# Swapping side chains on a minibinder for a Bacillota RNA helicase

The target was an RNA helicase from Bacillota, possibly a single domain of it.

Target sequence: MFTVKIMNEFIHSPLWIYDEDSIIDEPEFIANDARLQDLCNKVENMFSSYYEFDSHNEPCWFNHEKEKAEKNIMLKLISCIKERLAEINDGNFVVEDLETERLKNL

Starting minibinder: GVKIYIYQKDSNGNIKEVSEDELSDFEKKLVEIAKEYAKYLPDGTIIDIPVLDDDKDEIIDVSIQILKLREPLIIVIVVVPGNLIIIIKIIIKN

Predicted complex (target, then binder):
């Protein structure tokens, strides 16, 4: 039993796979699921676009207003990811969603 | 353990993963500095440091920013004059 944590971070899939407290590589059935990976790539690209470089007198600057403006799109993508995860889960993992409530409160 | 990924951002805005074999000696030096700074400097640190580029026999002032994001992710941004941005992604695996 492993944990699929949904957590948006810069240039990383929103899926973080844990065996107990250890991060592991994505299992093949997740890594090779085309629908799930397409959704995850969209989330990764969208979230990574909130980081601006050599901007606002900083090497890297996070655009909070853009994230807030786009939160409903992101909420839909996360919902779709959760639906696809539920479809492929044969009791092998639990999902820990760190994004839905955070995004709602933006 | 740690996994380290290195990316370069070109002047067109494209971010590409690079292997250590693709880095110049100067760029390798910057990556080693970034890895050390990530260990000891707090989230949000921005520091300008002089670094010797042996190939050019020049001192280059680079800007380094530490982003300690949600566990397990650390990002170090290195800005080099002349439109080179190096991004070091550090994932801490327990």
């Amino acid at each position: 039993m492993f944990t699929v944590k949904i957590m948006n971070e810069f240039i990383h899939s929103p899926l973080w796979i844990y065996d107990e407290d250890s991060i592991i590589d994505e299992p093949e059935f997740i890594a090779n699921d085309a629908r799930l990976q397409d959704l995850c790539n969209k989330v990764e690209n969208m979230f990574s676009s909130y980081y601006e470089f050599d901007s606002h007198n900083e090497p890297c600057w996070f655009n909070h207003e853009k994230e807030k403006a786009e939160k409903n799109i992101m909420l839909k993508l996360i919902s779709c990811i959760k639906e696809r995860l539920a479809e492929i889960n044969d009791g092998n993992f639990v999902v820990e969603d760190l994004e839905t409530e955070r995004l709602k409160n933006l | 353990g740690v996994k380290i990924y290195i990316y370069q951002k070109d002047s067109n805005g494209n971010i590409k993963e690079v292997s250590e074999d693709e880095l110049s000696d100067f760029e390798k030096k910057l990556v080693e500095i970034a890895k050390e700074y990530a260990k000891y400097l707090p989230d949000g640190t921005i520091i300008d440091i002089p670094v010797l580029d042996d190939d050019k026999d020049e001192i280059i002032d680079v800007s380094i920013q530490i982003l300690k994001l949600r566990e397990p992710l650390i990002i170090v941004i290195v800005v080099v004059p002349g439109n080179l941005i190096i991004i070091i992604k550090i994932i801490i695996k327990n």

All structures and binding effects described here were computed, and only experiments could confirm them.

## The rim near target Glu9 and the binder's helix

The first step, Leu69Gln, was expected to leave affinity about the same. This binder loop leucine had only grazed target Glu9 and Tyr51, and glutamine made no lasting contact. Neighboring binder Arg70 lost its salt bridge to target Glu99, while binder Ile15 and Leu67 gained packing, so the changes may have balanced. The starting design remained the incumbent, the best so far.

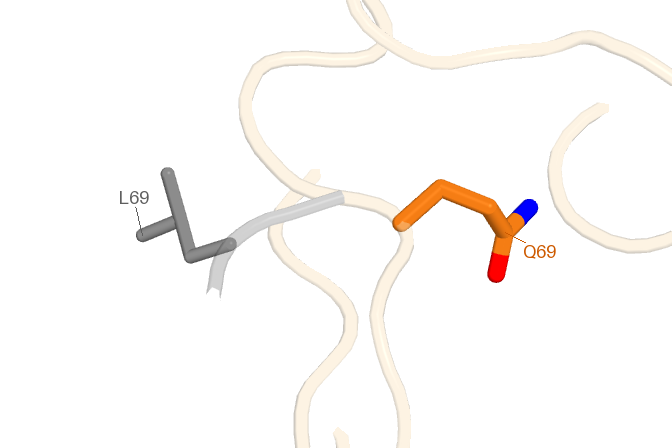
Leu69Gln, with the old binder laid onto the new pose, the old side chain gray and the new one orange; target residues, blue in these close-ups, are too distant to be drawn here. The close-ups each come from a single predicted structure, whose polar contacts are dashed; the text counts only contacts that most of the models share.

Step 2, Tyr37Leu, was predicted to stabilize the complex and became the incumbent. Neither residue at this position in the binder's helix held a contact with the target, so the interface did not explain the gain. An effect on the binder's own fold was one possibility.

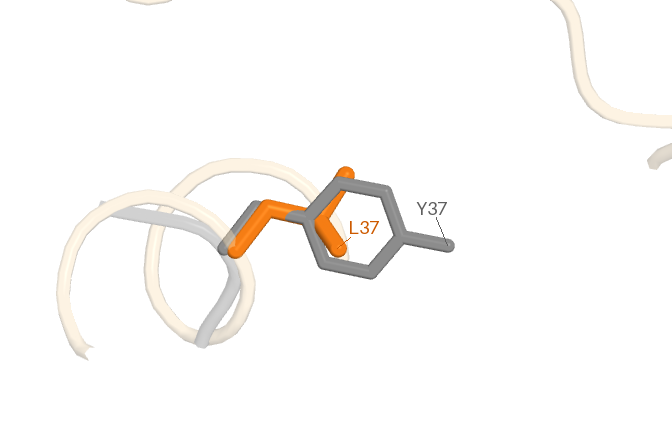
Tyr37Leu, with no target residue near enough to draw.

In step 3, Leu69Asp was expected to reduce affinity and was discarded. Aspartate gave up leucine's light touch on target Glu9 and Tyr51, and binder Arg70 lost its backbone hydrogen bond to Glu9. Since neutral glutamine had been tolerated, a negative charge near that glutamate may have contributed.

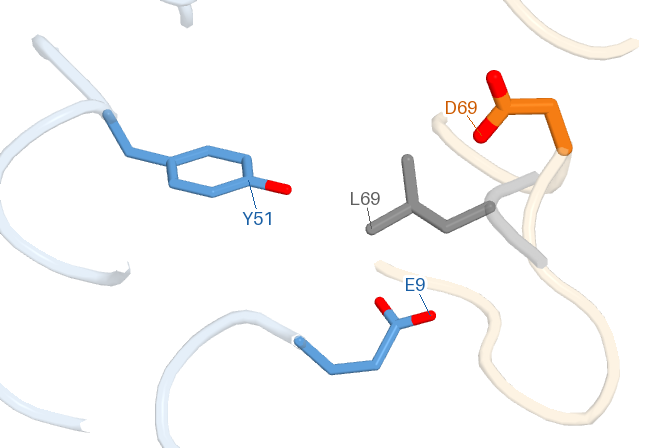
Leu69Asp with target Glu9 and Tyr51.

## The patch around target Phe10 and Phe53

Step 4 tried Ile87Tyr, which was predicted to destabilize the complex greatly. Tyrosine lay against target Phe10 and Phe53, as isoleucine had. However, binder Ile46, Leu67 and Ile77 lost contacts along the target's stretch from Glu58 to Cys60. The larger ring probably disturbed the seating of the binder's sheet, and Ile87 stayed.

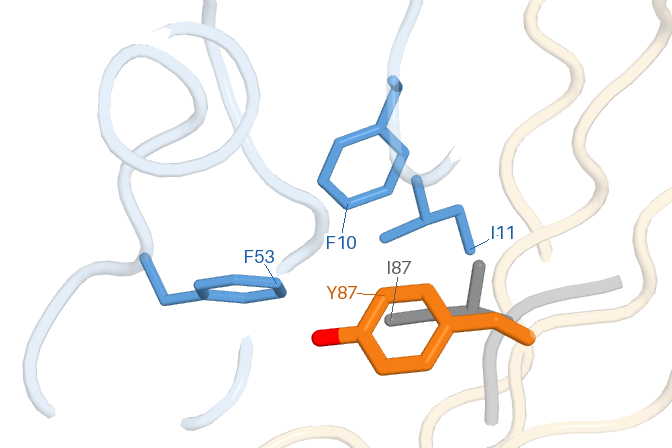
Ile87Tyr with target Phe10, Ile11 and Phe53.

For step 5, Val79Met/Ile87Trp, the expected result was a large reduction in affinity, and the pair was dropped. Binder residue 79 moved from target Asp54 and Pro59 to His56. Tryptophan added target Ile11 to the phenylalanine contacts, but binder Lys9 left Phe53 and binder Gln65 lost its packing with Cys60. Crowding at 87 would fit the previous step, although the swaps could not be separated.

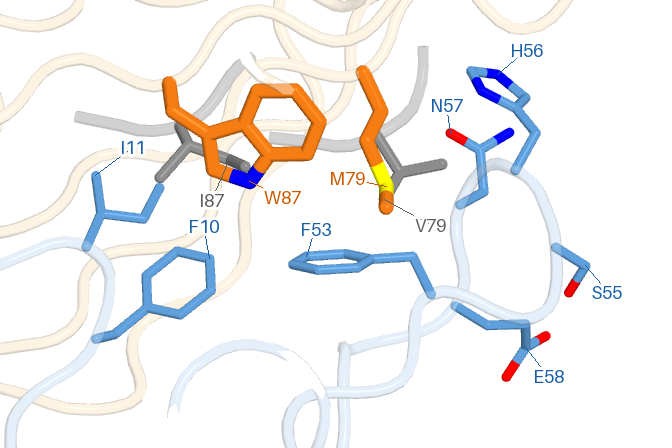
Val79Met/Ile87Trp with target Phe10, Ile11, Phe53 and Ser55 through Glu58.

## The loop facing target Trp16 and the strand before it

Asp57Asn/Glu71Gly, in step 6, was expected to enhance affinity, and both swaps entered the incumbent. Binder residue 57 had no lasting target contact in either form. Glu71 had brushed target Met7 and Tyr18, and glycine also came near Trp16 and Ile23. Binder Leu73 replaced Pro72 against Trp16, and binder Ile15 reached target Phe10. Less negative charge facing an acidic target, or a more pliable loop, might have helped, but neither swap was tested alone.

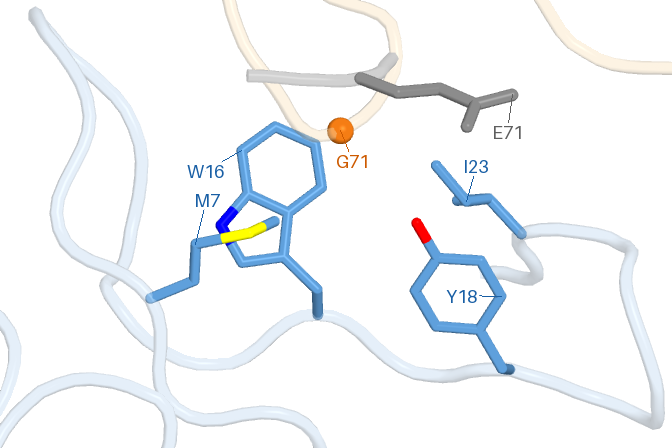
Glu71Gly with target Met7, Trp16, Tyr18 and Ile23.

Step 7 brought Gly71Ile, which was predicted to destabilize the complex. Isoleucine rested firmly against target Met7 and Trp16, which glycine had only approached, so the contacts did not explain the loss. The binder loop may have needed a backbone shape that is difficult for a branched residue. Glycine was retained.

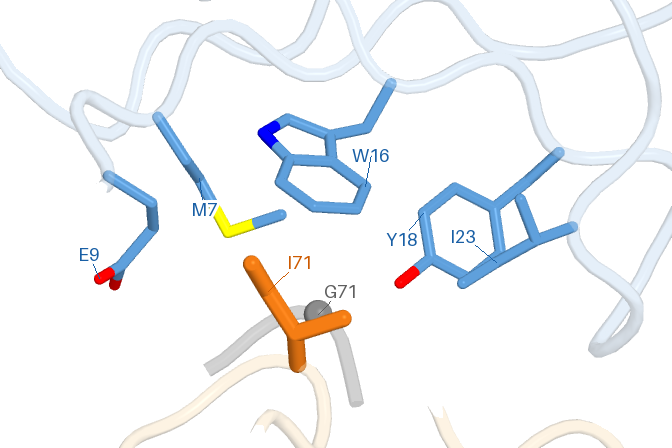
Gly71Ile with target Met7, Glu9, Trp16, Tyr18 and Ile23.

With Gln65Met/Pro72Ile in step 8, affinity was expected to fall, and the incumbent stood. Methionine preserved the packing with target Pro59 and Cys60 but could not make glutamine's hydrogen bond to the Cys60 backbone. Binder residue 72 shifted from target Ile23 to Glu9 and Trp16, while binder Ile75 and Ile77 lost Phe10 and Phe53, respectively. Either the missing bond or the loss of proline's rigidity could have been responsible.

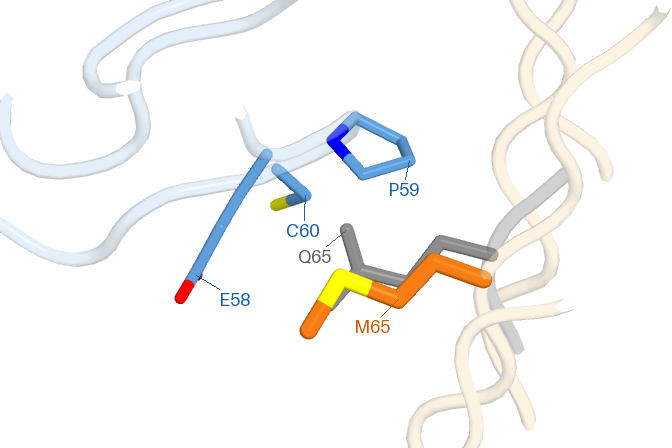
Gln65Met with target Glu58, Pro59 and Cys60.

## Target Phe53, Tyr51 and their surroundings

Step 9, Ile87Asp/Lys93His, was predicted to destabilize the complex severely and was rejected. No reliable bound arrangement emerged, so new contacts could not be read. Binder Ile87 had covered target Phe10 and Phe53, and Lys93 had formed a salt bridge with target Asp25. Burying a carboxylate against aromatic rings is usually costly, and histidine is mostly uncharged, so both swaps were plausible causes.

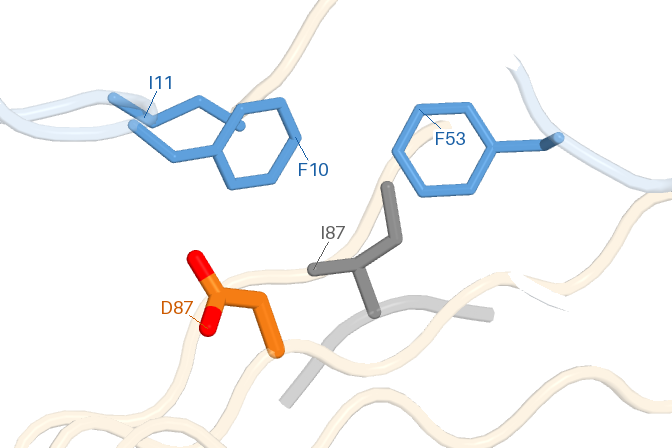
Ile87Asp with target Phe10, Ile11 and Phe53.

In step 10, Lys9Val was expected to enhance affinity and was carried forward. Both residues, on the binder's first strand, lay against target Phe53. Valine favors strands and offers a compact, uncharged surface, which may have suited the ring better. The binder's terminal Asn94 also gained hydrogen bonds to target Ser22 and the Ile23 backbone.

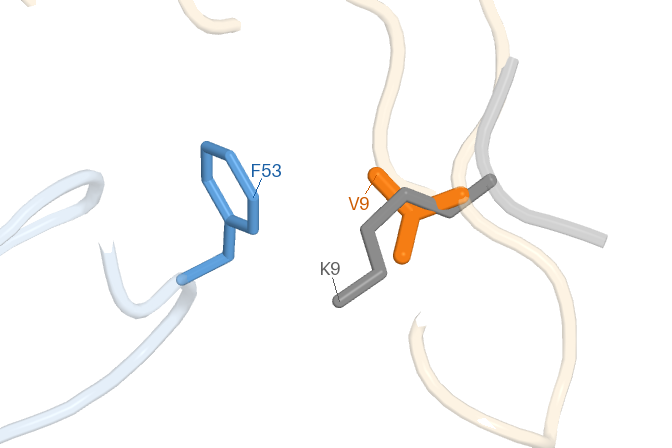
Lys9Val with target Phe53.

Step 11 made the swap Leu69Ala, with a predicted destabilization of the complex. Leucine had skimmed target Glu9, Phe10 and Tyr51, whereas alanine reached only Glu9. Binder Val9 lost target Phe53, and binder Arg70 lost its backbone hydrogen bond to Glu9, as it had with aspartate. A longer side chain, whether leucine or glutamine, may have helped position this loop. Leu69 was kept.

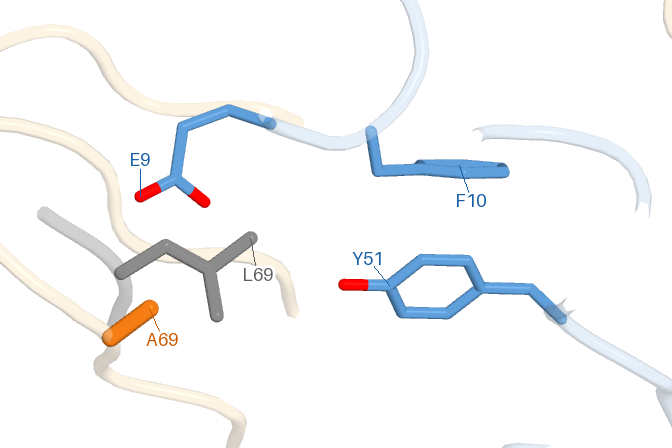
Leu69Ala with target Glu9, Phe10 and Tyr51.

Leu67Lys, in step 12, was expected to reduce affinity and was set aside. Lysine sat more firmly against target Cys60 than leucine, which had only brushed it and Tyr51. Yet binder Arg70 lost packing with target Glu9, Ile75 with Ile11, and Asn94 its bond to Ser22. A charge in this largely nonpolar spot may have unsettled the fit.

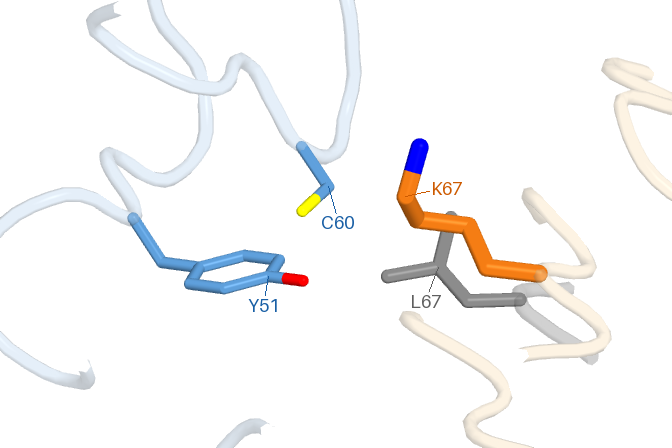
Leu67Lys with target Tyr51 and Cys60.

## The target loop from Glu9 to His12

Step 13 combined Leu73Tyr/Ile91Val, and the complex was predicted to be less stable. Tyrosine kept leucine's contact with target Trp16, added Glu9 and His12, and hydrogen-bonded to the Phe10 backbone. Valine lost isoleucine's faint contact with His12, and binder Asn94 lost its backbone bond to target Ile23. The richer contacts at 73 did not translate into a gain for the pair, which was discarded.

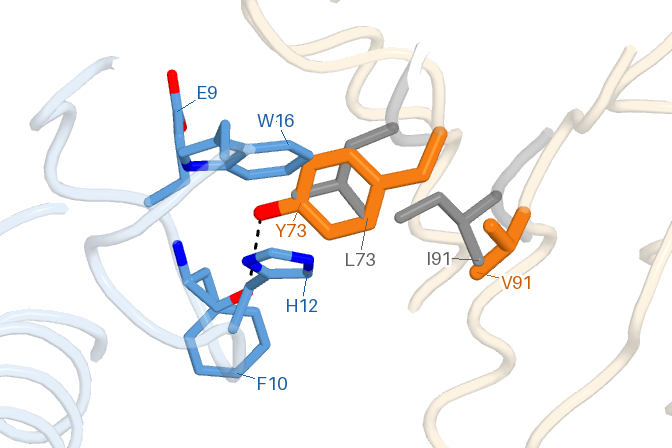
Leu73Tyr/Ile91Val with target Glu9, Phe10, His12 and Trp16.

In step 14, Ile64Phe/Ile75Phe was expected to leave affinity essentially unchanged. Binder residue 64 still only grazed target Pro59, and residue 75 still covered Phe10 and Ile11. These sites apparently had room for rings, though the swaps could have offset each other. The incumbent kept both isoleucines.

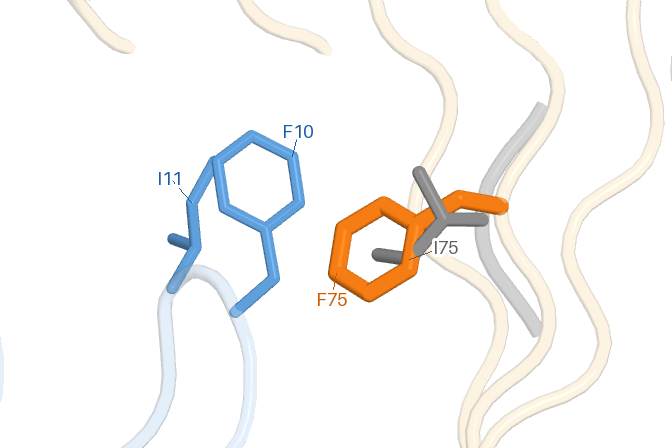
Ile75Phe with target Phe10 and Ile11.

Step 15 introduced Lys89Val/Lys93Tyr, which was predicted to destabilize the complex strongly. Binder Lys89 had lain along target Ile11 and hydrogen-bonded to its backbone, and valine did neither. Tyrosine kept Lys93's contact with target Ile23 but lost the salt bridge to Asp25. Both lysines seemed to pair a greasy stem with a useful charged tip, though their separate worth was unresolved. Both stayed.

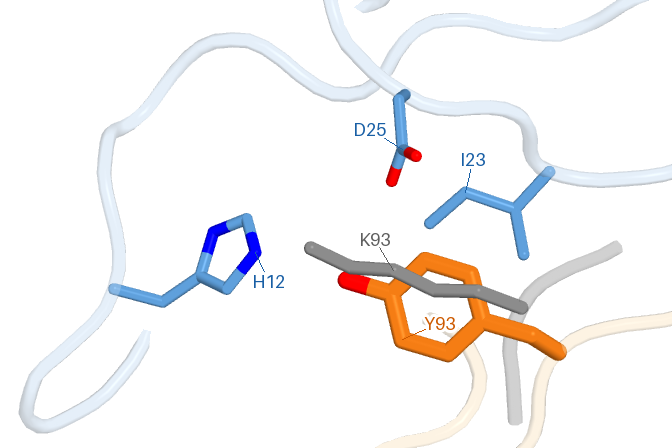
Lys93Tyr with target His12, Ile23 and Asp25.

## Target Glu9, Glu99 and the interface margins

For Val9Lys/Arg70Glu, in step 16, affinity was expected to drop sharply, and the incumbent remained. Lysine still touched target Phe53 but undid the swap from step 10. Glutamate kept binder Arg70's contact with target Met7 and its backbone bond to Glu9. It lost the salt bridges to target Glu9 and Glu99 and the hydrogen bond to the Asn8 backbone. Placing an acid among acids probably outweighed any relief of repulsion from target Arg102.

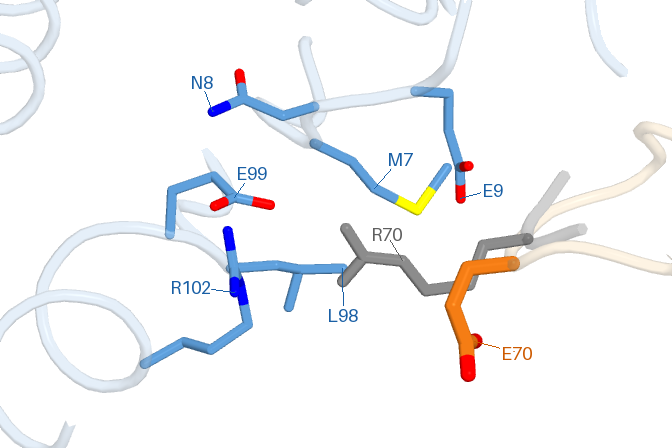
Arg70Glu with target Met7, Asn8, Glu9, Leu98, Glu99 and Arg102.

Step 17, Ile64Asp, was predicted to destabilize the complex and was not kept. Isoleucine's slight contact with target Pro59 vanished, binder Ile46 left target Glu58 and Pro59, and binder Ile15 left Phe53. As phenylalanine had been tolerated within a pair, this strand position may have needed a nonpolar residue to support the sheet.

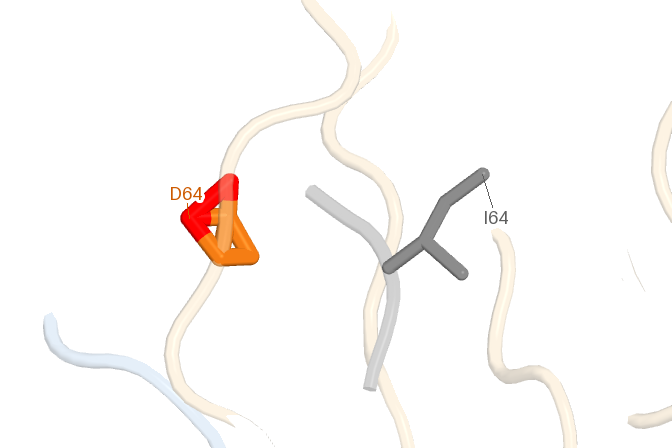
Ile64Asp, with the old binder laid onto the new pose and no target residue near enough to draw.

In step 18, Arg70Glu/Ile75Met was expected to reduce affinity greatly and was dropped. Binder residue 70 again lost its salt bridges and its bond to target Asn8. Methionine kept target Phe10 but traded Ile11 for Tyr51, and binder Asn94 lost its hydrogen bonds. The charge reversal shared with step 16 was the likeliest cause, although it was never tested alone.

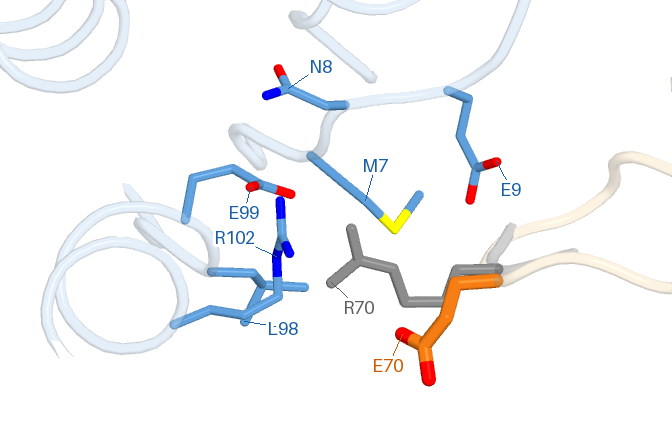
Arg70Glu with target Met7, Asn8, Glu9, Leu98, Glu99 and Arg102.

Step 19 tested Ile92Tyr, and the predicted stability of the complex hardly changed. Both side chains only skimmed target Ile23, and binder Pro72 lost its contact there. The position seemed peripheral, and the incumbent was retained.

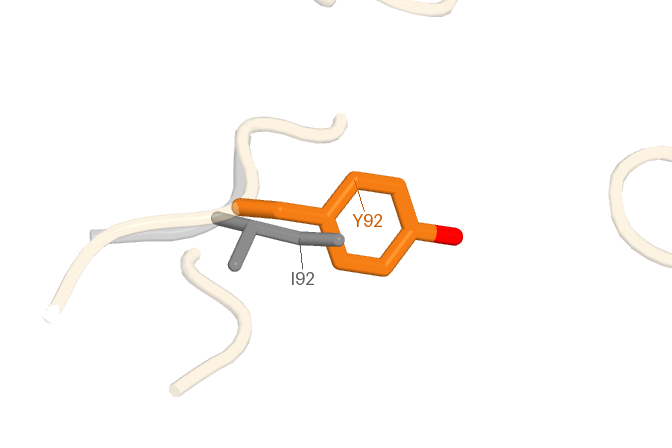
Ile92Tyr, with no target residue near enough to draw.

## What the target wants from a binder

The best design carried Lys9Val/Tyr37Leu/Asp57Asn/Glu71Gly. It was predicted to form a far more stable complex than the starting design, with a confidently modelled interface.

Final minibinder: GVKIYIYQVDSNGNIKEVSEDELSDFEKKLVEIAKELAKYLPDGTIIDIPVLDDDKNEIIDVSIQILKLRGPLIIVIVVVPGNLIIIIKIIIKN

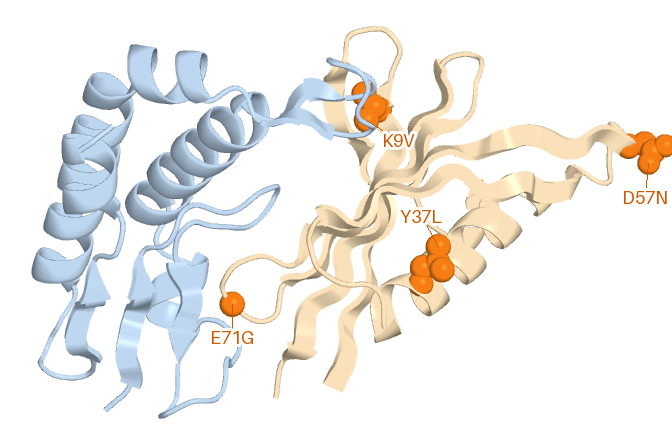
The final complex, with the target pale blue, the binder pale orange and side chains that differ from the start as orange spheres.

The predictions favored a sheet of compact nonpolar side chains over target Phe10, Ile11, Phe53 and Pro59. Binder Val9, Ile15, Ile46, Ile75, Ile77, Val79, Ile85 and Ile87 supplied that surface, with Tyr7 against Ile11. Position 87 did best as isoleucine, whereas 75 appeared to accept a ring. Nearby, binder Pro72 and Leu73 covered target Ile23 and Trp16.

Around this center, the favored designs kept specific polar partners: binder Arg70 for target Glu9 and Glu99, Lys93 for Asp25, and Lys89 and Gln65 for the backbones of Ile11 and Cys60. The evidence for these came from paired swaps. In the binder, the predictions also favored glycine at 71 and leucine at 37, for reasons the contacts did not settle.

The computed results argued against bulk at binder position 87, acids at 64, 69 and probably 70 and 87, lysine at 67, alanine at 69 and isoleucine at 71. Extra contact at one residue was a poor guide to predicted affinity, and it often came with losses elsewhere in the interface.